Antibody variants against a Selenomonadales helix-turn-helix domain protein

The target is a helix-turn-helix domain protein from Selenomonadales: MKPDYVVIGLRLKEARNQVKITQQELAAFAGVSVSYVKNTERGGKPSLEYLLSVAEKCNKTIDWLLNRVHSDNKSQTQEVEAIFDPDLKQMVDVLKKLMESDNQHLRGWTIIQFQNAFKEHYTATDD

The starting antibody Fv, numbered sequentially along each chain: VH: EVQLVQSGAEVKKPGESLKISCRGSGYSSTDYFIGWVRQMPGKGLEWMGIIHIEFSVIRYSPSFQGQVTISADKSINTAYLQWSSLKASDTAMYYCARLKPSDYSPYGWLDYWGQGTLVTVSS VL: DIQMTQSPSSLSASVGDRVTITCRASQSIGSYLNWYQQKPGKTPKLLIYAASTLQSGVPSRFSGSGSGTDFTLTISSLQPEDFATYYCQQALFSSSFSFGQGTKVEIK

Computed backbone of the complex, before any changes:
Amino acid sequence: MKPDYVVIGLRLKEARNQVKITQQELAAFAGVSVSYVKNTERGGKPSLEYLLSVAEKCNKTIDWLLNRVHSDNKSQTQEVEAIFDPDLKQMVDVLKKLMESDNQHLRGWTIIQFQNAFKEHYTATDD
Amino acid sequence: EVQLVQSGAEVKKPGESLKISCRGSGYSSTDYFIGWVRQMPGKGLEWMGIIHIEFSVIRYSPSFQGQVTISADKSINTAYLQWSSLKASDTAMYYCARLKPSDYSPYGWLDYWGQGTLVTVSS
Amino acid sequence: DIQMTQSPSSLSASVGDRVTITCRASQSIGSYLNWYQQKPGKTPKLLIYAASTLQSGVPSRFSGSGSGTDFTLTISSLQPEDFATYYCQQALFSSSFSFGQGTKVEIK
């Protein structure tokens, strides 16, 4: 059960990219040099303190960063994995834009349309 | 040449506001923090807080949270320490210092110091 | 918060003596401890970082040791220019930084 620091480094980089900050900005938040951040993203061993800083700044769990999320909750595990299906990614990106809209009617309408379109999967799987 | 140049000495009365400055040169501001240290007359060094000028990452000592404001102007690589209402107990020497972050852990050290700004608050 | 306690608060020693100053942290700080020197009327100066690494330009008679909670600054042969107050500092970003209260070294 040894950590795979190359995989952890990829997750550290992904976490930073998802919140759209530079290595310099993450270094400033975590109280480390930019060289430290670069090294950890290339497979260097991160300290626990650094992992806690990344988890806080990037809104991730330690388990996700360590690639150790073996979910007792399947929905959280699915968010840890990268989306490789281009059709699924496009659907998710469109839904994100609609749900992030300042227009509350558009947001509400989106929820209702999605629920109605997939009604049988809501009642068959979520309940 | 790394330099930290602080604003000049101040003589103030209780209740007045004050903003003192620390301008850095000779290094990349993206790589370092600026810390503020108080030394009351005849006393030791007290940690006040730290700022990363480029990204406005600020951390206060609990003893100084809400007592002072740390800020910066990144266009001139300058950090500030500010009081809205000075007290006589604010009489002290105030140092700024450059903090170098470690390549190995979330830790740092103060490798270059400003000359200090003496603040005197008296009736 | 991590509290740093130095001992002794002051000492007097002769030129050539071995001087030892200790610093105790209220909880473990690994090796993440700095030492500073401040001569009377002067700006503080970094001596040692990471418990034992000498800053460039610091004479080799200065050394640091320790890890965890107990740290020591040693001056192997005290010189007249070593008359100063010495401060330890913990500087972990996971907590607020803090200084010890200082140790004043006087030469007899």

All structures here were modeled rather than measured, so every effect on binding is a prediction.

The first variant combined heavy-chain F55->V and Y104->F with light-chain F93->L, and predicted binding was sharply reduced. In the parent sequence, heavy-chain F55 in CDR-H2 lay against the target's helical Q24, E25 and A28, light-chain F93 in CDR-L3 covered target G31, and heavy-chain Y104 in CDR-H3 only grazed target Y36. The variant could not be placed reliably. Trading two contacting rings for smaller side chains may have cost too much packing, but no single swap could be blamed.

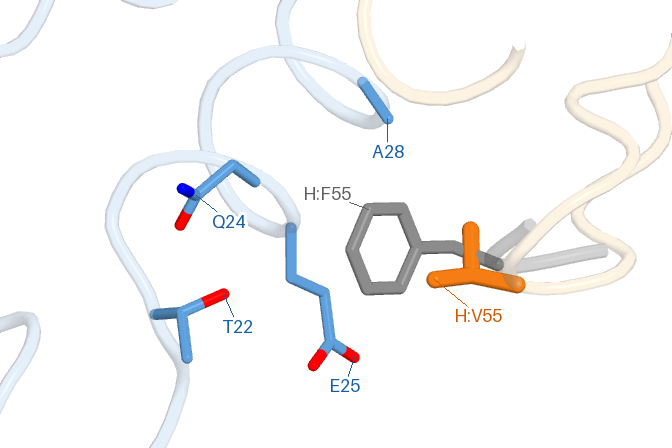
Heavy-chain F55->V laid onto the parent's pose near target T22, Q24, E25 and A28, with the old side chain gray, the new one orange and target residues blue. Here and below, any dashes link polar atoms that lie close in one sampled model; only those that persist from model to model count as bonds in the text.

Heavy-chain F33->H, made with light-chain G30->Y and L92->K, was computed to be favorable. Heavy-chain F33 in CDR-H1 had rested on target A28 and G31; histidine stayed against A28 and added a hydrogen bond to its backbone, which a phenyl ring cannot make. Light-chain Y30 in CDR-L1 now brushed target E49, while light-chain K92, like the leucine before it, made no persistent contact. Light-chain F93 also extended its packing to target A30. The hydrogen bond was a plausible contributor, though untested alone, and all three swaps entered the parent sequence.

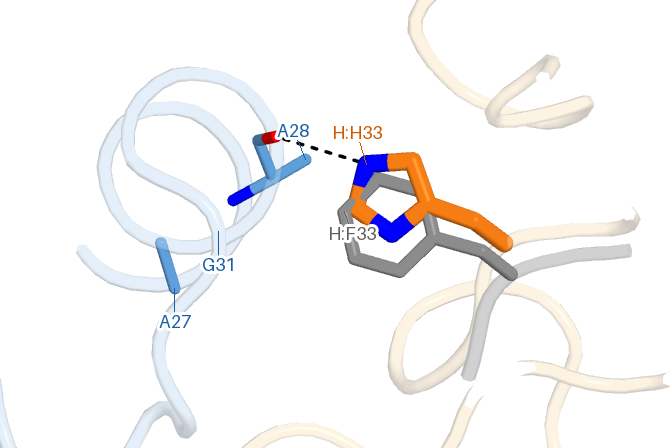
Heavy-chain F33->H with target A27, A28 and G31.

Light-chain S96->P improved predicted binding and was carried forward. Neither serine nor proline at this CDR-L3 position held any contact with the target, so contacts did not explain the gain. Proline may have steadied the loop that presents light-chain F93.

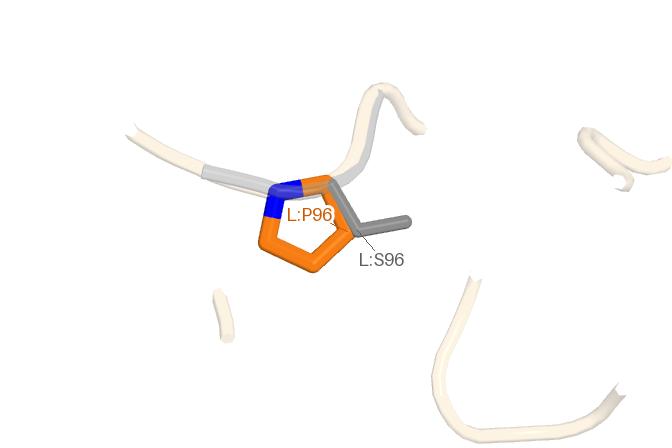
Light-chain S96->P, with no target residue close enough to draw.

Three CDR-H3 swaps, heavy-chain P101->H, Y104->V and S105->Y, were together predicted to be very harmful. Histidine kept the proline's packing on target V32 and S33 and added a hydrogen bond to the G31 backbone, while V104 and Y105 only skimmed target Y36. Heavy-chain D103 gained packing on target S35, and light-chain S94 on E49. However, the main-chain hydrogen bonds from heavy-chain S102 to target S33 and from heavy-chain Y107 to target G31 disappeared, as did the contact of heavy-chain P106 with V32. The new contacts apparently could not pay for unseating the loop.

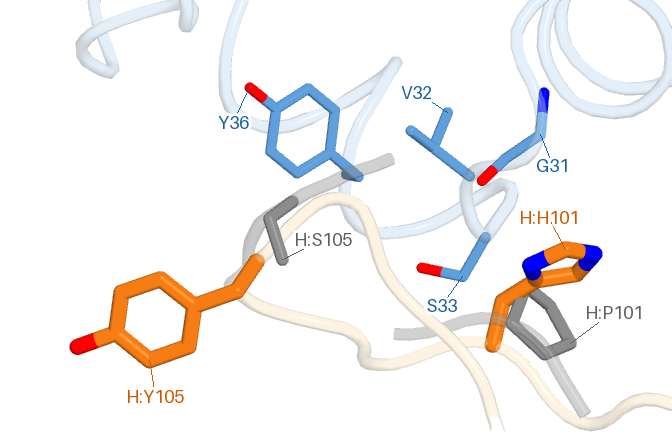
Heavy-chain P101->H and S105->Y with target G31, V32, S33 and Y36.

Heavy-chain H33->E was expected to hurt badly. Histidine had packed against target A28 and bonded to its backbone, whereas glutamate left the complex without a dependable pose. A carboxylate cannot donate a hydrogen bond to a backbone carbonyl. Since phenylalanine had been accommodated without that bond, losing the ring and burying a negative charge were probably the larger problems.

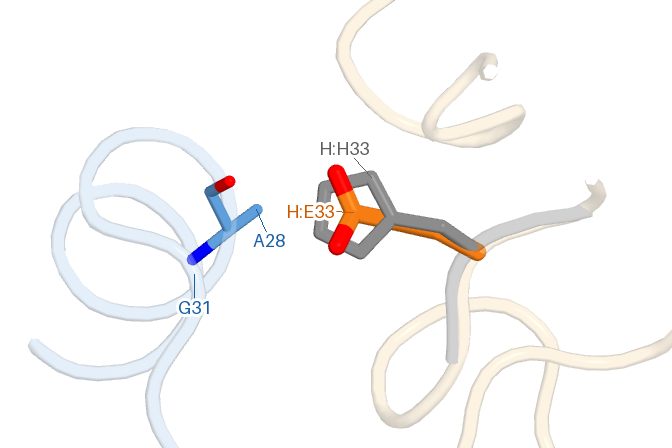
Heavy-chain H33->E laid onto the parent's pose beside target A28 and G31.

With heavy-chain D103->N and Y107->F plus light-chain F93->G, predicted binding fell steeply. Asparagine preserved the aspartate's hydrogen bond to target S33 and added packing on S35. Heavy-chain F107, though, lost the main-chain bond to target G31, and heavy-chain P106 came away from V32. Light-chain G93 gave up the ring's cover of target A30 and G31, leaving only a faint touch on E49. The losses clustered on target residues 30 to 32, suggesting that this stretch mattered, although the swaps could not be separated.

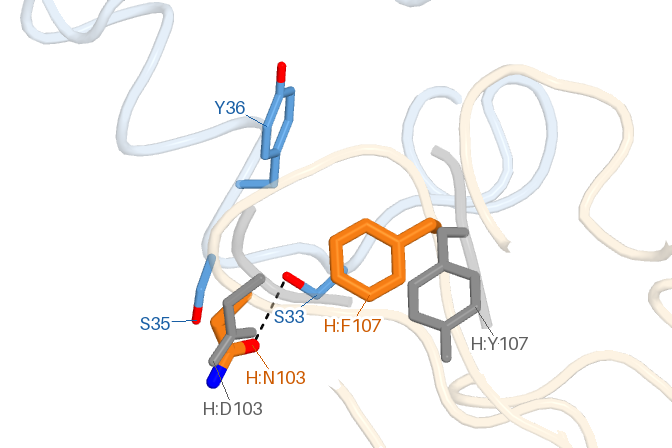
Heavy-chain D103->N and Y107->F with target S33, S35 and Y36.

Heavy-chain Y104->I was predicted to be harmless but no real help, and the parent sequence stood. Both side chains merely grazed target Y36, so the aromatic ring seemed to contribute little that isoleucine could not.

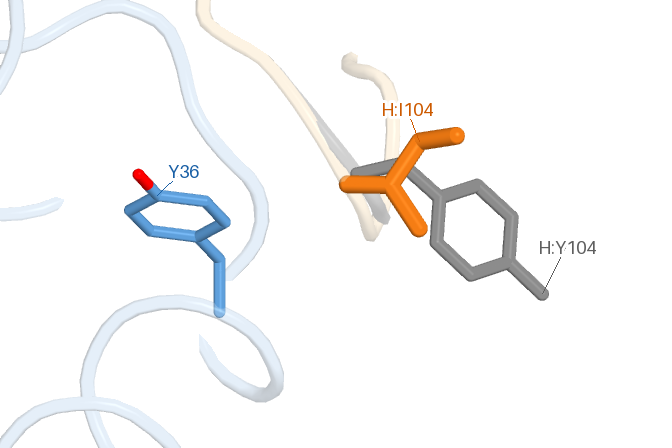
Heavy-chain Y104->I near target Y36, with the parent laid onto the variant's pose.

A variant carrying heavy-chain Y104->T and P106->G with light-chain F93->L was computed to be highly unfavorable. Heavy-chain Y104 had been marginal, but P106 had sat against target V32, E49 and Y50, and light-chain F93 against A30 and G31. No credible pose emerged. Weakening both packing sites at once was a likely cause, with the share of each unknown.

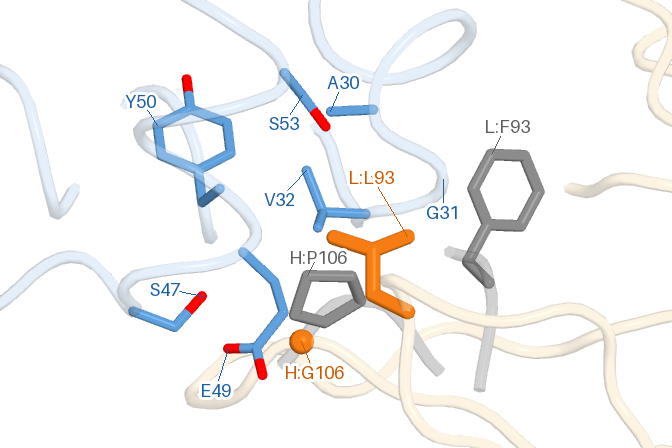
Light-chain F93->L and heavy-chain P106->G with target A30, G31, V32, E49 and Y50.

On its own, heavy-chain P106->G greatly reduced predicted binding. Glycine made only glancing contact with target G31 and V32 in place of the proline's packing on V32, E49 and Y50, and neighboring heavy-chain Y107 lost its main-chain bond to G31. Proline thus appeared to supply both a nonpolar surface and a constrained backbone that positioned the next residue. This swap alone could account for a large loss in the preceding variant.

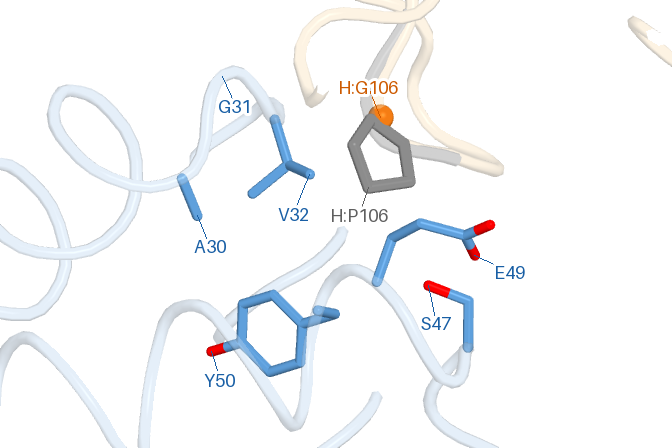
Heavy-chain P106->G with target G31, V32, E49 and Y50.

One position earlier, heavy-chain S105->G was expected to help, and it joined the parent sequence. Glycine lightly touched target G31, V32 and Y36, just as serine had. The gains came elsewhere: light-chain K92 formed a salt bridge with target E49, and light-chain S94 packed against the same glutamate. Removing the side chain, or allowing a backbone turn that glycine adopts easily, may have let the light chain settle closer.

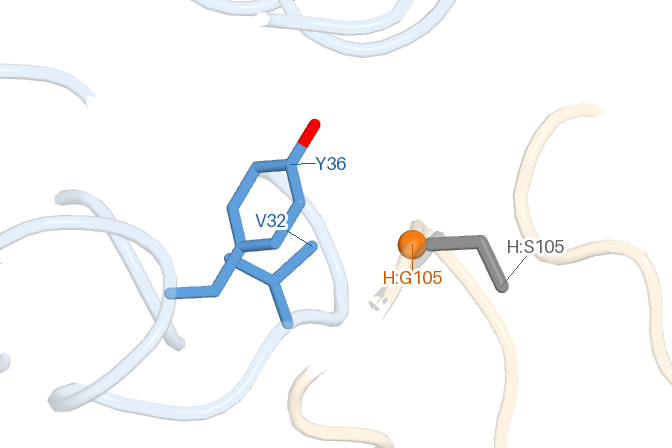
Heavy-chain S105->G with target V32 and Y36.

Predicted binding was reduced by heavy-chain D103->T. Aspartate had hydrogen-bonded to target S33, but threonine only brushed S33, S35 and Y36, and light-chain S94 lost its packing on E49. Threonine's hydroxyl sits on a shorter, branched side chain and presumably could not reach with the same geometry.

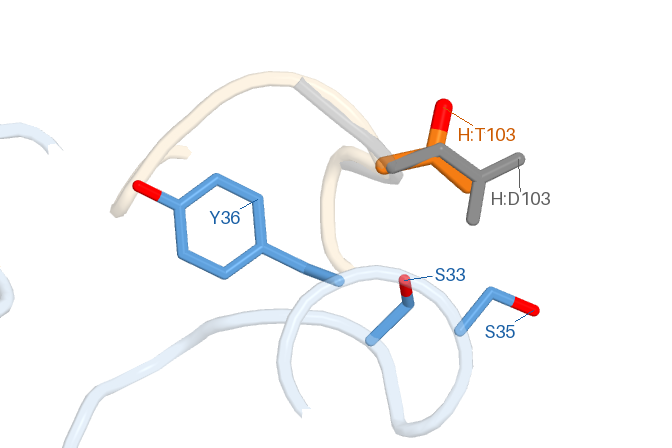
Heavy-chain D103->T with target S33, S35 and Y36.

Heavy-chain S102->G was computed to be unfavorable. The bond between its backbone and that of target S33 survived, but a further hydrogen bond from its backbone to S33 did not. Because the lost bond had not used the binder's serine hydroxyl, the effect was probably indirect, with glycine loosening a segment that needed to stay aligned.

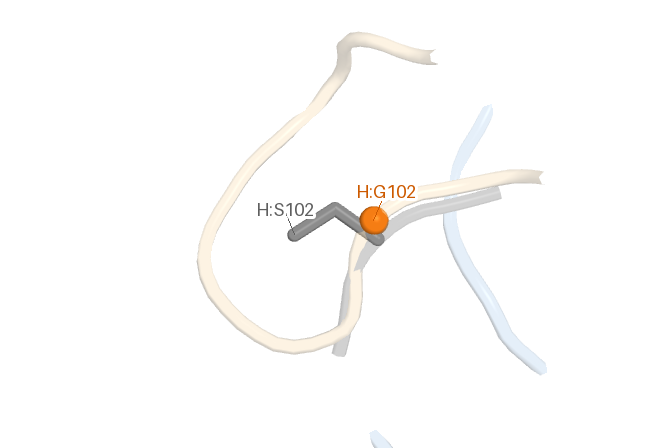
Heavy-chain S102->G, with no target residue close enough to draw.

Heavy-chain Y104->F left predicted binding essentially unchanged and was not kept. Phenylalanine skimmed target Y36 as tyrosine had, so the hydroxyl looked dispensable. Although the parent sequence had since changed, this pointed toward the two other swaps as the source of the first variant's loss.

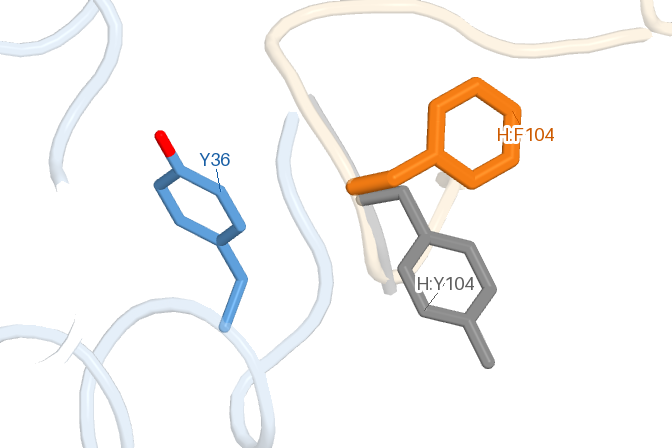
Heavy-chain Y104->F near target Y36.

In CDR-H1, heavy-chain D31->H was computed to be neutral. Where aspartate had scarcely reached target Q24, histidine hydrogen-bonded to it, and the backbone of heavy-chain T30 did too. Bonds at the edge of an interface often just replace bonds to water, which may be why these brought no clear gain. The parent sequence kept its aspartate.

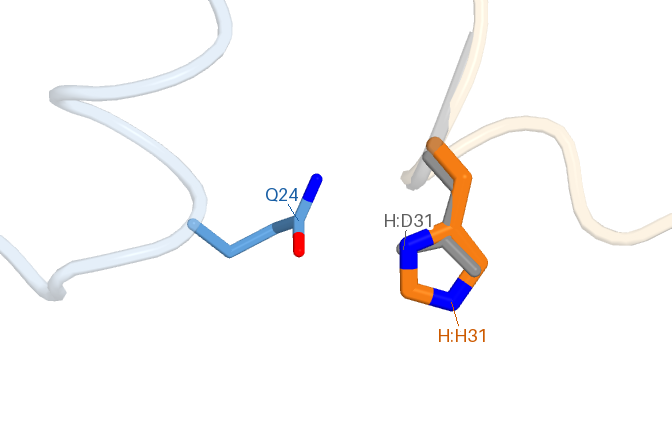
Heavy-chain D31->H with target Q24.

Heavy-chain D103->I was predicted to be harmful. Isoleucine cannot form the side-chain hydrogen bond that aspartate made to target S33, and it offered only slight contact with S33 and Y36 in return. Together with the threonine result, this suggested that the position needed a well-placed hydrogen-bond acceptor.

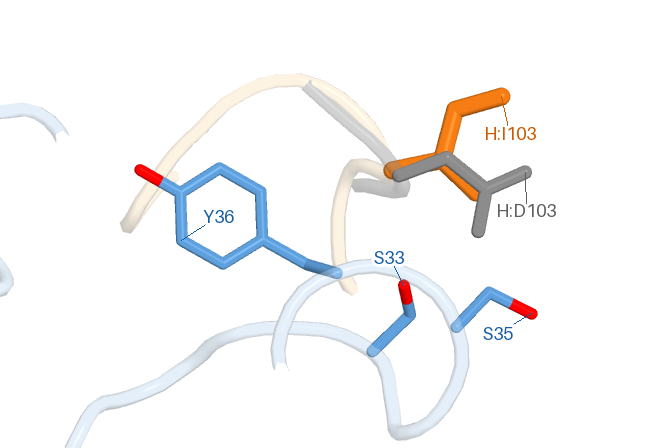
Heavy-chain D103->I with target S33, S35 and Y36.

Heavy-chain T30->Y was expected neither to help nor to hurt, and was not adopted. Tyrosine packed against target Q24, which threonine had only grazed. As with the neighboring histidine, more contact with this glutamine seemed to be worth little.

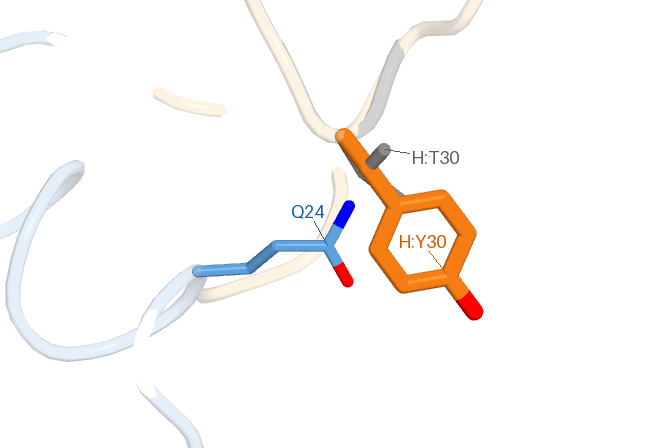
Heavy-chain T30->Y with target Q24.

The best design therefore carried heavy-chain F33->H and S105->G with light-chain G30->Y, L92->K and S96->P. Its interface was modeled with confidence, and its predicted binding was far better than that of the starting antibody.

Its sequence was: VH: EVQLVQSGAEVKKPGESLKISCRGSGYSSTDYHIGWVRQMPGKGLEWMGIIHIEFSVIRYSPSFQGQVTISADKSINTAYLQWSSLKASDTAMYYCARLKPSDYGPYGWLDYWGQGTLVTVSS VL: DIQMTQSPSSLSASVGDRVTITCRASQSIYSYLNWYQQKPGKTPKLLIYAASTLQSGVPSRFSGSGSGTDFTLTISSLQPEDFATYYCQQAKFSSPFSFGQGTKVEIK

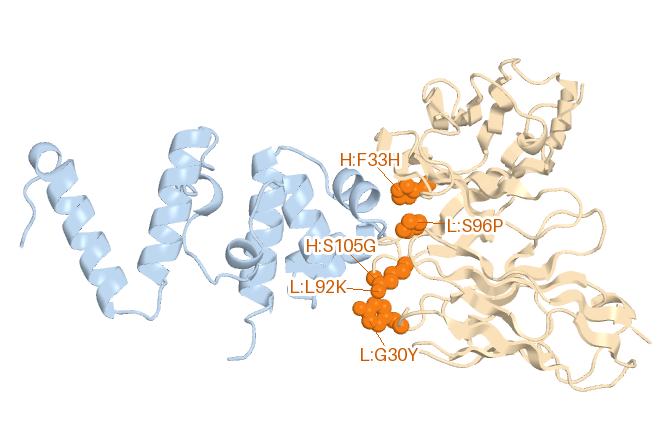
The final complex, with the target pale blue, the antibody pale orange and side chains that differ from the start as orange spheres.

For this target, the predictions favored close cover of the helix end at A28 and F29 and of the G31 to S33 loop after it. On the helix, heavy-chain position 33 suited a ring, with histidine able to bond to the A28 backbone, and did not suit glutamate. Heavy-chain H52, F55 and V57 supplied packing there, and R59 bonded to the F29 backbone. Along the target's loop, the models favored a CDR-H3 that kept its shape: P101 and P106 against V32, the backbones of S102 and Y107 bonded to S33 and G31, an acceptor such as D103 for S33, and glycine at 105.

On the light chain, the favored arrangement had F93 over target A30 and G31, proline at 96, and a group around target E49, with Y30 hydrogen-bonding, K92 forming a salt bridge and S94 packing. Heavy-chain positions 30, 31 and 104 tolerated the single swaps tried without a predicted gain. The predictions argued against glycine at heavy-chain 102 or 106, against threonine or isoleucine at 103 and, less certainly because those swaps were never isolated, against shrinking heavy-chain F55 or light-chain F93.